Side-chain swaps in a nanobody modelled against bacterial tRNA-specific adenosine deaminase

Target, a bacterial tRNA-specific adenosine deaminase: MAEALEEARQAAEVGEIPVGAVLVRAGQIIARAHNARELDKDPTAHAELIVMREAAVLLGDWRLNECTLYVTLEPCFMCAGGIVNARVGTLVYGASDPKAGAVGSLGNVVADPRLNHRPDVIGGVGEAASADLLRTFFRARRKGGELGPRGRPDAAAGATEGRPGPA

Starting nanobody (VHH): QVQLQESGGGLVQAGGSLRLSCAASGSIVSVSPITWYRQAPGKQREWVATMFKSGELLYASSVEGRFTLSRDNAKNTVYLQMNSLKPEDTAVYYCNLNRRGEQYWGQGTQVTVSS

Predicted structure:
């Protein structure tokens, strides 16, 4: 989780929402990424999807069933679907996302028994550090924008606005 | 159907030690991650430590160096050895197993650390 948090910090430094991810196989980090929606001009450039694509290229296989995905924020519906499609073996996430999360908050895509794959799931890992990064990032943007910078945040950012996360 | 039972909680003075046990009703401890959470009065449940099925261990920074996970596969039990206890460790401790989207929780065991 510490490496995923470092990716989240790097995202904040370049103006991205501070969400980071790493994918681990056999005890080794084989991919790491952070959110890149603004940098890449890509509405789907979430840390989870980036790291899963990079791992698939590295392994030469779309199946990630022996991998553990660490992500600093509860995956949204898009990324949760990607986790299922990639057959990720284990999902570890930090902070819950009550506004957009699909791993227990708004729904639970990765536990749906109608799907043909369900990872093992561990939540709350390093949650305080993940929530602090998000809170600090959005507090700083409120000072810069005063009335709501750049309009309504994307679903991935919903955990921090108007709802302080407990530690 | 898996059932989890925590035991080993109690009252202890600061600086003391306790060992919690999480016993499962099936041979599932070696094939699924086992996680300890705790919930103090008036606070939300917080993650404490996880043992992955590979045997890899992960601890919250607040307990690292003081708490140690181990398991006994023959008894299908995971242990949490808690040393150098502080009053801040006072909580109900829960073990959790999440396998293929199904969550199993124990009833919880109370740990109270007096100053």
């Amino acid at each position: 989780m510490a490496e995923a948090l470092e990716e989240a910090r790097q995202a904040a430094e370049v103006g991205e929402i501070p969400v980071g991810a790493v994918l681990v196989r056999a005890g080794q980090i084989i991919a790491r990424a952070h959110n890149a929606r603004e940098l890449d001009k890509d509405p789907t450039a979430h840390a989870e999807l980036i790291v899963m694509r990079e791992a698939a290229v590295l392994l030469g296989d779309w199946r990630l069933n022996e991998c553990t995905l660490y992500v600093t924020l509860e995956p949204c519906f898009m990324c949760a679907g990607g986790i299922v499609n990639a057959r990720v073996g284990t999902l570890v996430y930090g902070a819950s996302d009550p506004k957009a999360g699909a791993v227990g908050s708004l729904g639970n895509v990765v536990a749906d028994p109608r799907l043909n794959h369900r990872p093992d799931v561990i939540g709350g890992v390093g949650e305080a550090a993940s929530a602090d990064l998000l809170r600090t990032f959005f507090r700083a943007r409120r000072k810069g924008g005063e009335l709501g910078p750049r309009g309504r945040p994307d679903a991935a950012a919903g955990a921090t606005e108007g709802r302080p996360g407990p530690a | 159907q898996v059932q989890l039972q925590e035991s080993g909680g109690g009252l202890v003075q600061a600086g003391g030690s306790l060992r919690l046990s999480c016993a499962a009703s099936g041979s599932i401890v070696s094939v699924s991650p086992i996680t300890w959470y705790r919930q103090a009065p008036g606070k939300q449940r917080e993650w404490v430590a996880t043992m992955f099925k590979s045997g890899e261990l992960l601890y919250a920074s607040s307990v690292e160096g003081r708490f140690t996970l181990s398991r006994d596969n023959a008894k299908n039990t995971v242990y949490l050895q808690m040393n150098s206890l502080k009053p801040e460790d006072t909580a109900v401790y829960y073990c959790n197993l999440n396998r293929r989207g199904e969550q199993y929780w124990g009833q919880g065991t109370q740990v109270t650390v007096s100053s």

The site centres on the target strand running from D120 to G123, together with the following loop residues G124 and V125 and with V92 on another strand. It offers backbone groups for hydrogen bonding, aliphatic side chains for packing and an acidic group at target D120. All structures and outcomes here are computed, with each verdict resting on a predicted interface and none on an experiment.

Numbering is sequential along each chain and follows no antibody scheme, and residues belong to the nanobody unless marked as the target's. In the starting model, P33 in CDR1 lies against target D120 and I122. In CDR2, T50 rests on target I122, and F52 on target V92 and I122. The framework also takes part, with Y37 hydrogen bonding to the backbone of target G123 and W47 covering target G124 and V125. In CDR3, N98 hydrogen bonds to the backbone of target V121, and the backbone of R100 to target D120. Each variant is made from the template, meaning the best design so far, which is initially the starting nanobody.

Variant 1, T50->H + N98->S + G101->F, comes out behind the template in the prediction. In the template, T50 sits against target I122, N98 both packs against and hydrogen bonds to target V121, and G101 in CDR3 grazes target A111, R118 and P119. The variant cannot be placed reliably on the target, so its contacts are unknown. Histidine and phenylalanine add rings where the side chains were small or absent, and serine may be too short to keep the asparagine's bond. Any of these could account for the loss.

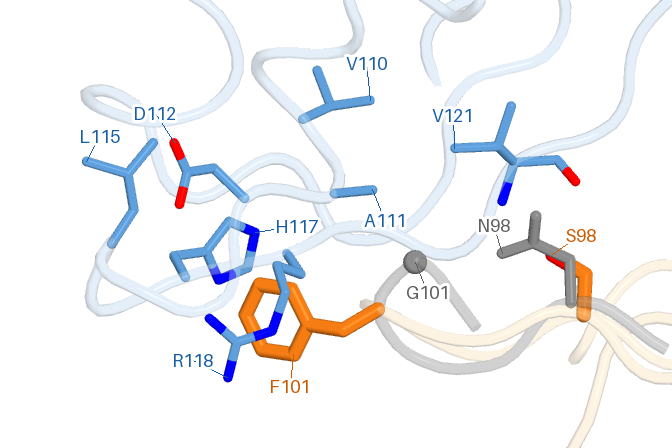
N98->S and G101->F laid onto the template's pose near target A111, R118 and V121, with old side chains in gray, new ones in orange and target residues in blue. The close-ups each come from a single predicted structure, whose polar contacts are dashed; the text follows the consensus of the predictions, so the two can differ.

Variant 2, P33->I + F52->R + N98->M, is expected to hurt. It replaces the CDR1 and CDR2 rings that lie on target I122, along with the CDR3 amide that bonds to target V121, and no dependable pose results. Arginine would bring a charge to the nonpolar surface of target V92 and I122, which is a plausible cost, although the three swaps cannot be separated.

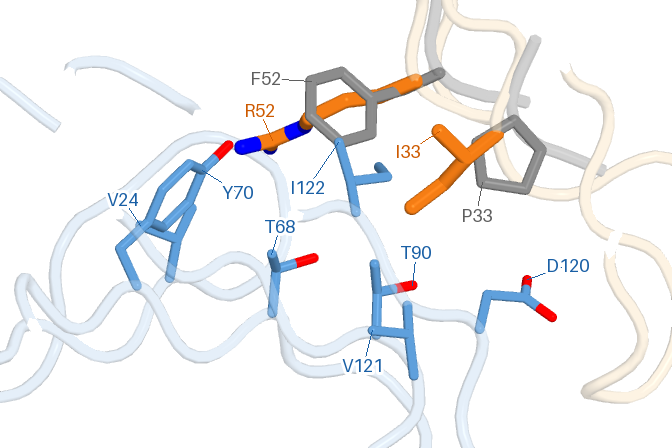
F52->R and P33->I laid onto the template's pose, with target Y70, T90, D120 and I122.

Variant 3 carries T50->Q alone and falls behind in the prediction. The compact CDR2 threonine lies directly against target I122, whereas with glutamine the placement of the nanobody becomes uncertain. Because the swap is isolated, it suggests that a longer, more flexible polar side chain fits poorly beside this isoleucine.

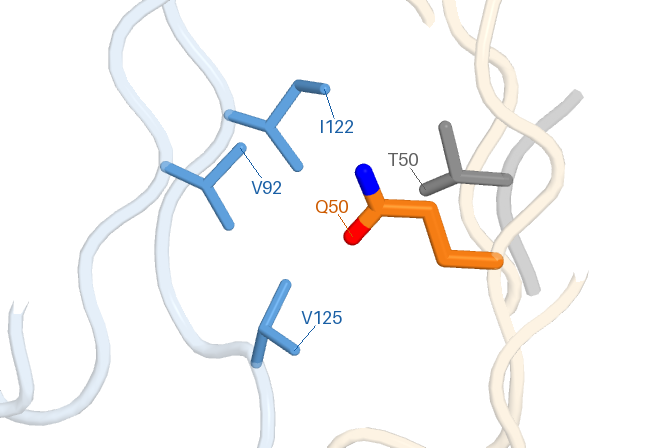
T50->Q beside target V92, I122 and V125.

With K53->N + R99->N + R100->Y, variant 4 also comes out behind. Before the swaps, K53 in CDR2 has no consistent partner, R99 in CDR3 only brushes target D120, and R100 bonds to that aspartate through its backbone. The variant has no well-defined pose. It removes three positive charges, two of them near an acidic target residue, so weaker electrostatic attraction is one possible cause and an altered CDR3 shape is another.

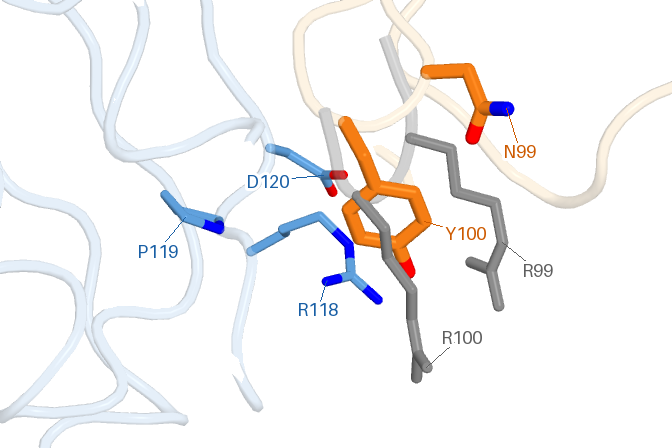
R100->Y and R99->N near target R118, P119 and D120.

Variant 5, P33->N + S54->Y + N98->P, comes out ahead in the prediction and becomes the template. The nanobody shifts on the target. In CDR1, N33 keeps the proline's contact with target I122 but not that with target D120. In CDR2, where S54 had no steady partner, the larger Y54 reaches target A26 and G27. In CDR3, P98 gives up the asparagine's hydrogen bond to target V121 and lays its ring against target D120 and I122.

Unchanged residues find new partners as well. Q103 now bonds to the backbone of target V121, the backbone of G101 bonds to target D120, and W47 extends to target G126, while F52 loses its packing against target I122. Proline may stiffen CDR3 in a useful shape while Q103 takes over the bond to the strand, but the gain belongs to the three swaps together.

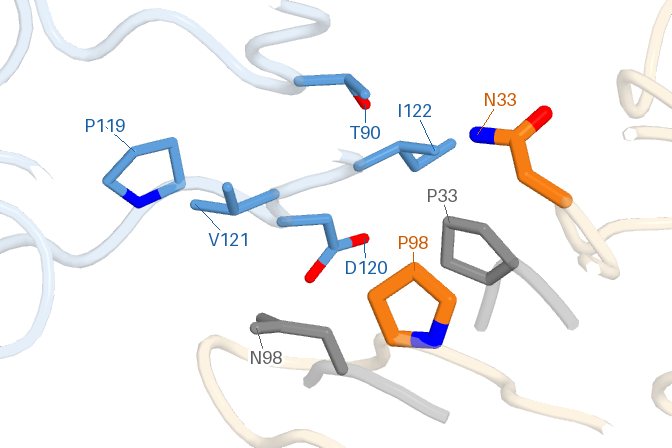
N98->P and P33->N with target T90 and the stretch from P119 to I122.

Variant 6, P98->E + R99->Q + G101->D, falls far behind the new template in the prediction. All three CDR3 positions face target D120 in the template: P98 packs against it, R99 skims it and G101 bonds to it through the backbone. No trustworthy pose emerges for the variant. Two new carboxylates near an aspartate would probably be repelled, and the loop also loses the distinctive backbone geometries of proline and glycine.

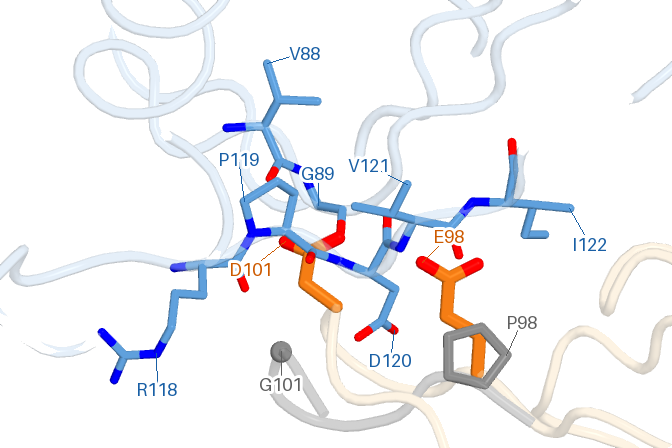
P98->E and G101->D laid onto the template's pose near target R118, D120 and I122.

A large loss is predicted for variant 7, T50->S + F52->Q + Y54->R. In the template's CDR2, T50 lightly touches target I122 and V125, F52 rests on target Y70 and V92, and Y54 lies against target A26 and G27. The variant's own contacts cannot be established. Exchanging both aromatic rings for flexible polar or charged chains, and removing a methyl group from position 50, probably strips this loop of much of its nonpolar packing.

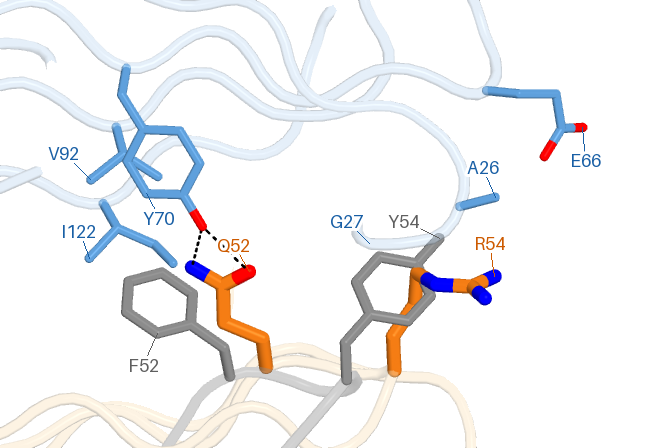
F52->Q and Y54->R with target A26, G27, E66, Y70 and V92.

Variant 8, the single swap N33->R, is expected to hurt badly. N33 in CDR1 fits against target I122, and with arginine there the complex has no settled arrangement. Although target D120 is nearby as a possible charge partner, the likelier effect is that so long a side chain crowds a position that accommodates proline or asparagine.

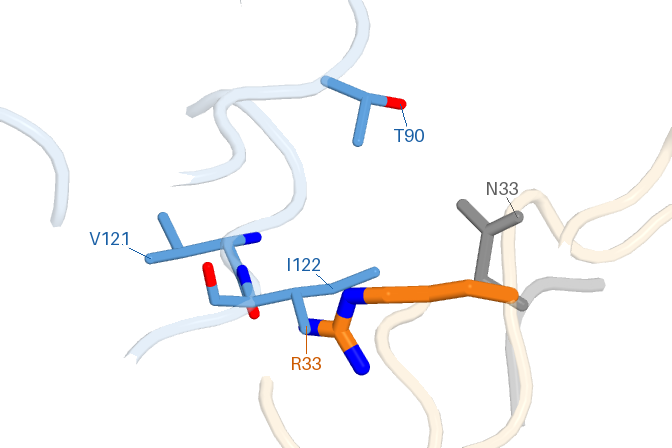
N33->R laid onto the template's pose beside target T90, V121 and I122.

Variant 9, G101->A, comes out behind. The backbone of this CDR3 glycine bonds to target D120 in the template, and the alanine variant cannot be positioned with confidence. Alanine has the same backbone bonding groups, so the cost may instead come from its added methyl group or from the narrower range of loop conformations it permits.

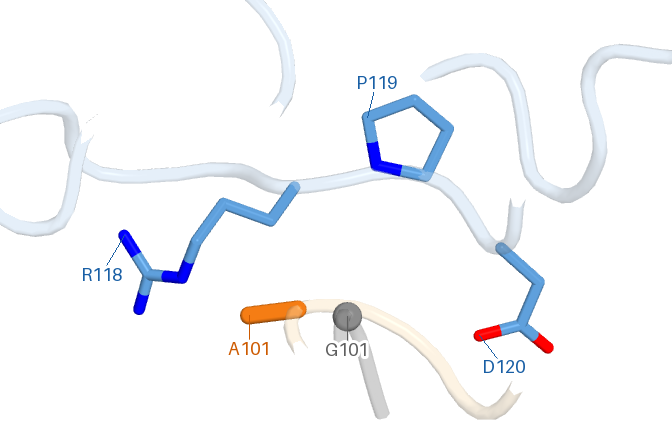
G101->A laid onto the template's pose near target R118, P119 and D120.

The prediction puts variant 10, N33->V + P98->Y + R99->N, far behind. In the template, N33 in CDR1 and P98 in CDR3 both meet target I122, and P98 and, faintly, R99 meet target D120. The variant yields no reliable pose. Tyrosine is much bulkier than proline and lacks its backbone constraint, which could disrupt this arrangement, but the other two swaps may contribute.

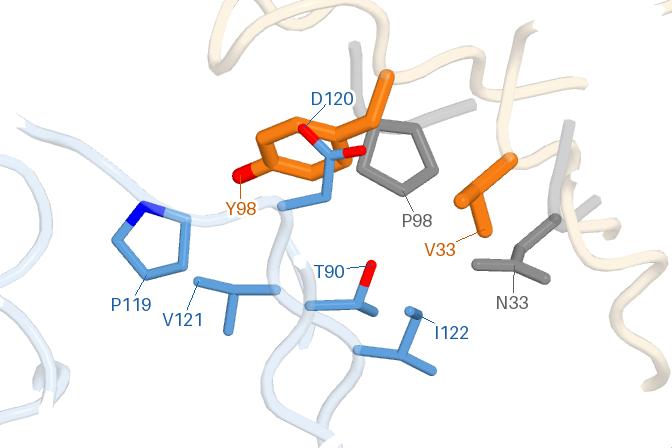
P98->Y and N33->V with target T90, D120 and I122.

Variant 11, P98->G + R100->S + G101->A, is also expected to hurt severely. It removes the ring that lies on target D120 and I122 and alters the two CDR3 residues whose backbones bond to target D120. Where the variant sits is unresolved. G101->A is already unfavorable alone, and the larger loss here suggests an added cost from the other swaps, perhaps because glycine at 98 leaves both a gap and a looser loop.

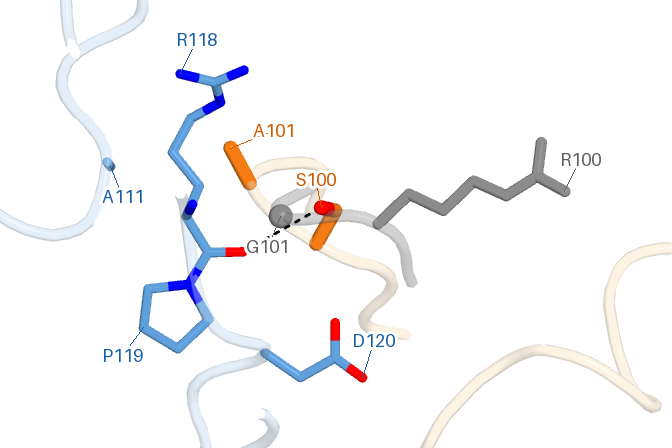
G101->A and R100->S near target A111, R118, P119 and D120.

Variant 12, N33->A + P98->S + Q103->N, trails the template by a wide margin in the prediction. N33 and P98 provide packing against target I122, and Q103 in CDR3 bonds to the backbone of target V121. The new contacts cannot be read from so uncertain a model. Every swap makes a side chain smaller, so the packing may thin out and the shorter amide at 103 may fail to reach the strand.

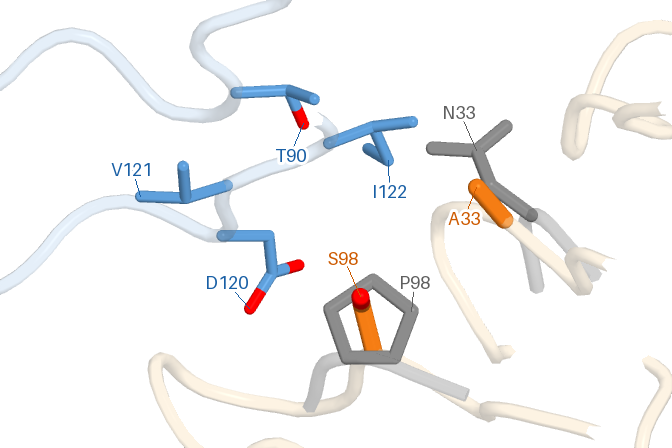
P98->S and N33->A with target T90, D120, V121 and I122.

Variant 13, T35->S, comes out about level with the template and is not carried forward. Threonine and serine at this CDR1 position both make only glancing contact with target I122. The backbone bond from G101 to target D120 disappears without an evident penalty, which suggests that it is dispensable.

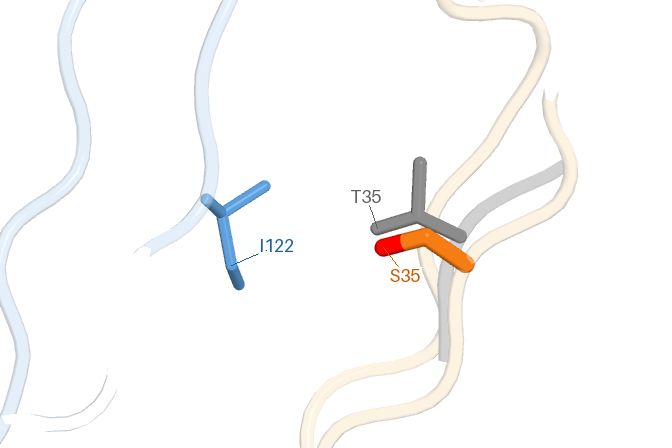
T35->S beside target I122.

Variant 14, R100->D, is expected to help, and it becomes the template. The arginine's backbone bond to target D120 gives way to light contact between D100 and target R118 and D120. Elsewhere, F52 regains target I122, while W47 loses target G126 and G101 loses its bond to target D120. An acidic residue at this point in CDR3 may suit the neighboring target R118 better than another arginine does, although the contact in this model is too slight to establish that explanation.

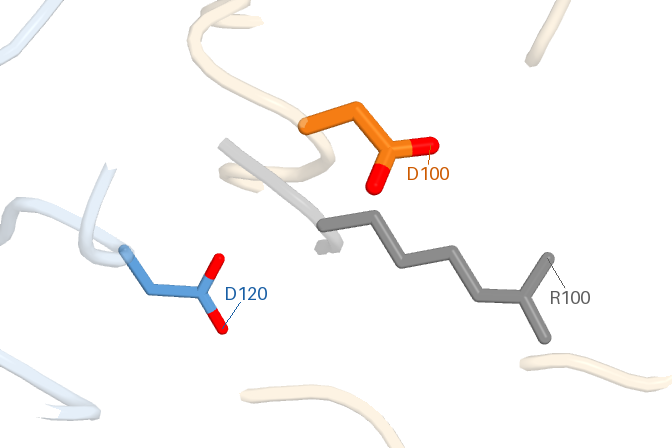
R100->D beside target D120.

Variant 15, F52->W + L58->N + Q103->F, comes out far behind. In the template's CDR2, F52 nestles against target Y70, V92 and I122, and L58 just reaches target V125, while Q103 in CDR3 bonds to the backbone of target V121. The variant has no dependable pose. A phenylalanine side chain cannot make the glutamine's hydrogen bond, tryptophan may be too large for position 52, and asparagine removes nonpolar surface at 58. Their separate effects are unknown.

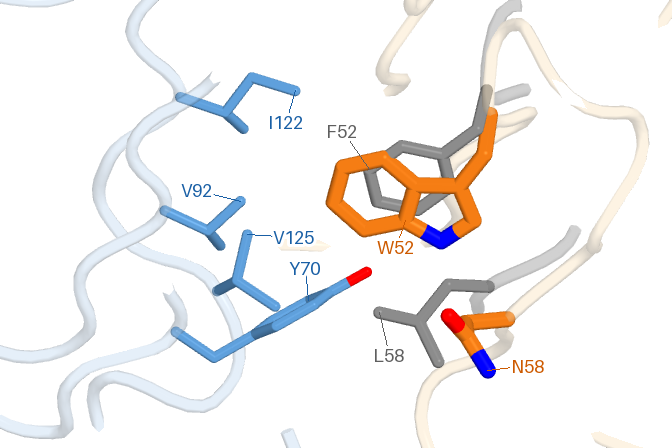
F52->W and L58->N with target Y70, V92, I122 and V125.

Variant 16 applies T35->S to the template that now contains D100, and it comes out ahead in the prediction and is kept. Position 35 in CDR1 again only grazes target I122 before and after the swap, so the contacts do not explain the gain. The contrast with variant 13 suggests that the value of a small swap can depend on the rest of the sequence.

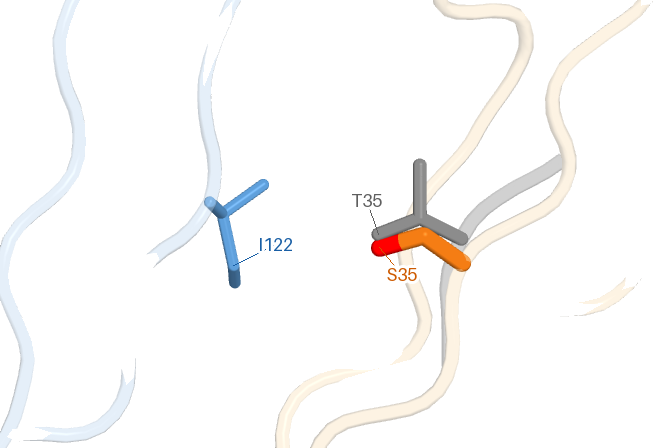
T35->S and the nearby target I122.

Variant 17, F52->I, is expected to help and is carried forward. The phenylalanine's packing against target Y70, V92 and I122 is replaced by lighter contact with those residues and with target T68 and T90. Other CDR2 residues engage, as Y54 settles against target E66, E56 hydrogen bonds to target Y70, and L58 lies against the same tyrosine. A smaller side chain that remains hydrophobic may allow the rest of the loop to approach the target more closely.

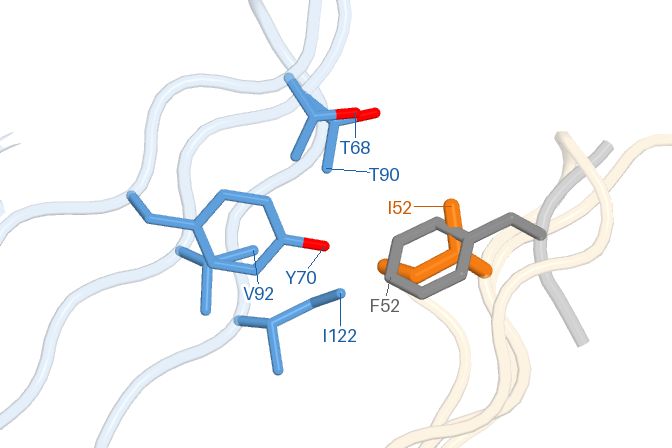
F52->I with target T68, Y70, T90, V92 and I122.

Variant 17 is the best design overall. It carries P33->N + T35->S + F52->I + S54->Y + N98->P + R100->D, comes out far ahead of the starting nanobody, and has a confidently predicted interface.

Final nanobody: QVQLQESGGGLVQAGGSLRLSCAASGSIVSVSNISWYRQAPGKQREWVATMIKYGELLYASSVEGRFTLSRDNAKNTVYLQMNSLKPEDTAVYYCNLPRDGEQYWGQGTQVTVSS

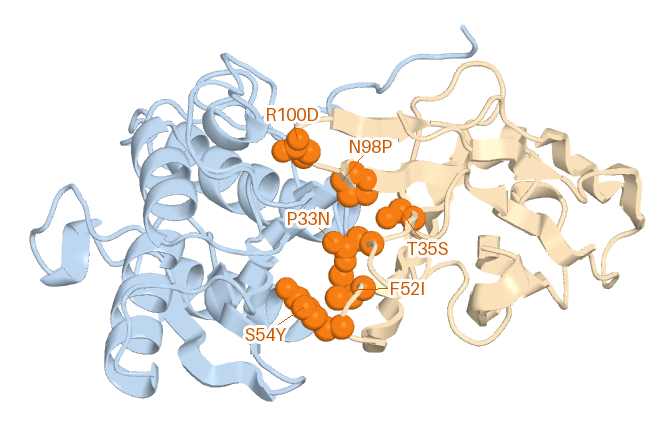
The whole final complex, with the target in pale blue, the nanobody in pale orange and the side chains that differ from the start as orange spheres.

The predictions favor a binder that hydrogen bonds to the target strand while packing compact side chains around it. In the final model, Y37 and Q103 bond to the backbones of target G123 and V121, a role that calls for polar groups with enough reach. N33 and T50 rest on target I122, with N33 also bonding to target T90 and D120. P98 lies against target D120, and the aromatic W47 covers target V125. Complementary charges accompany this packing, with salt bridges from K53 to target D120 and from D100 to target R118. In CDR2, a medium-sized hydrophobic residue is favored at 52, alongside Y54 against target E66 and both E56 and L58 against target Y70. Serine at 35 is favored only in the background containing D100.

The clearest swaps to avoid, each predicted to hurt on its own, are arginine at 33, glutamine at 50 and alanine in place of glycine at 101. Evidence from combined swaps is less direct, but it argues against replacing P98, placing a polar, charged or very large residue at 52, and shortening or removing the amide of Q103.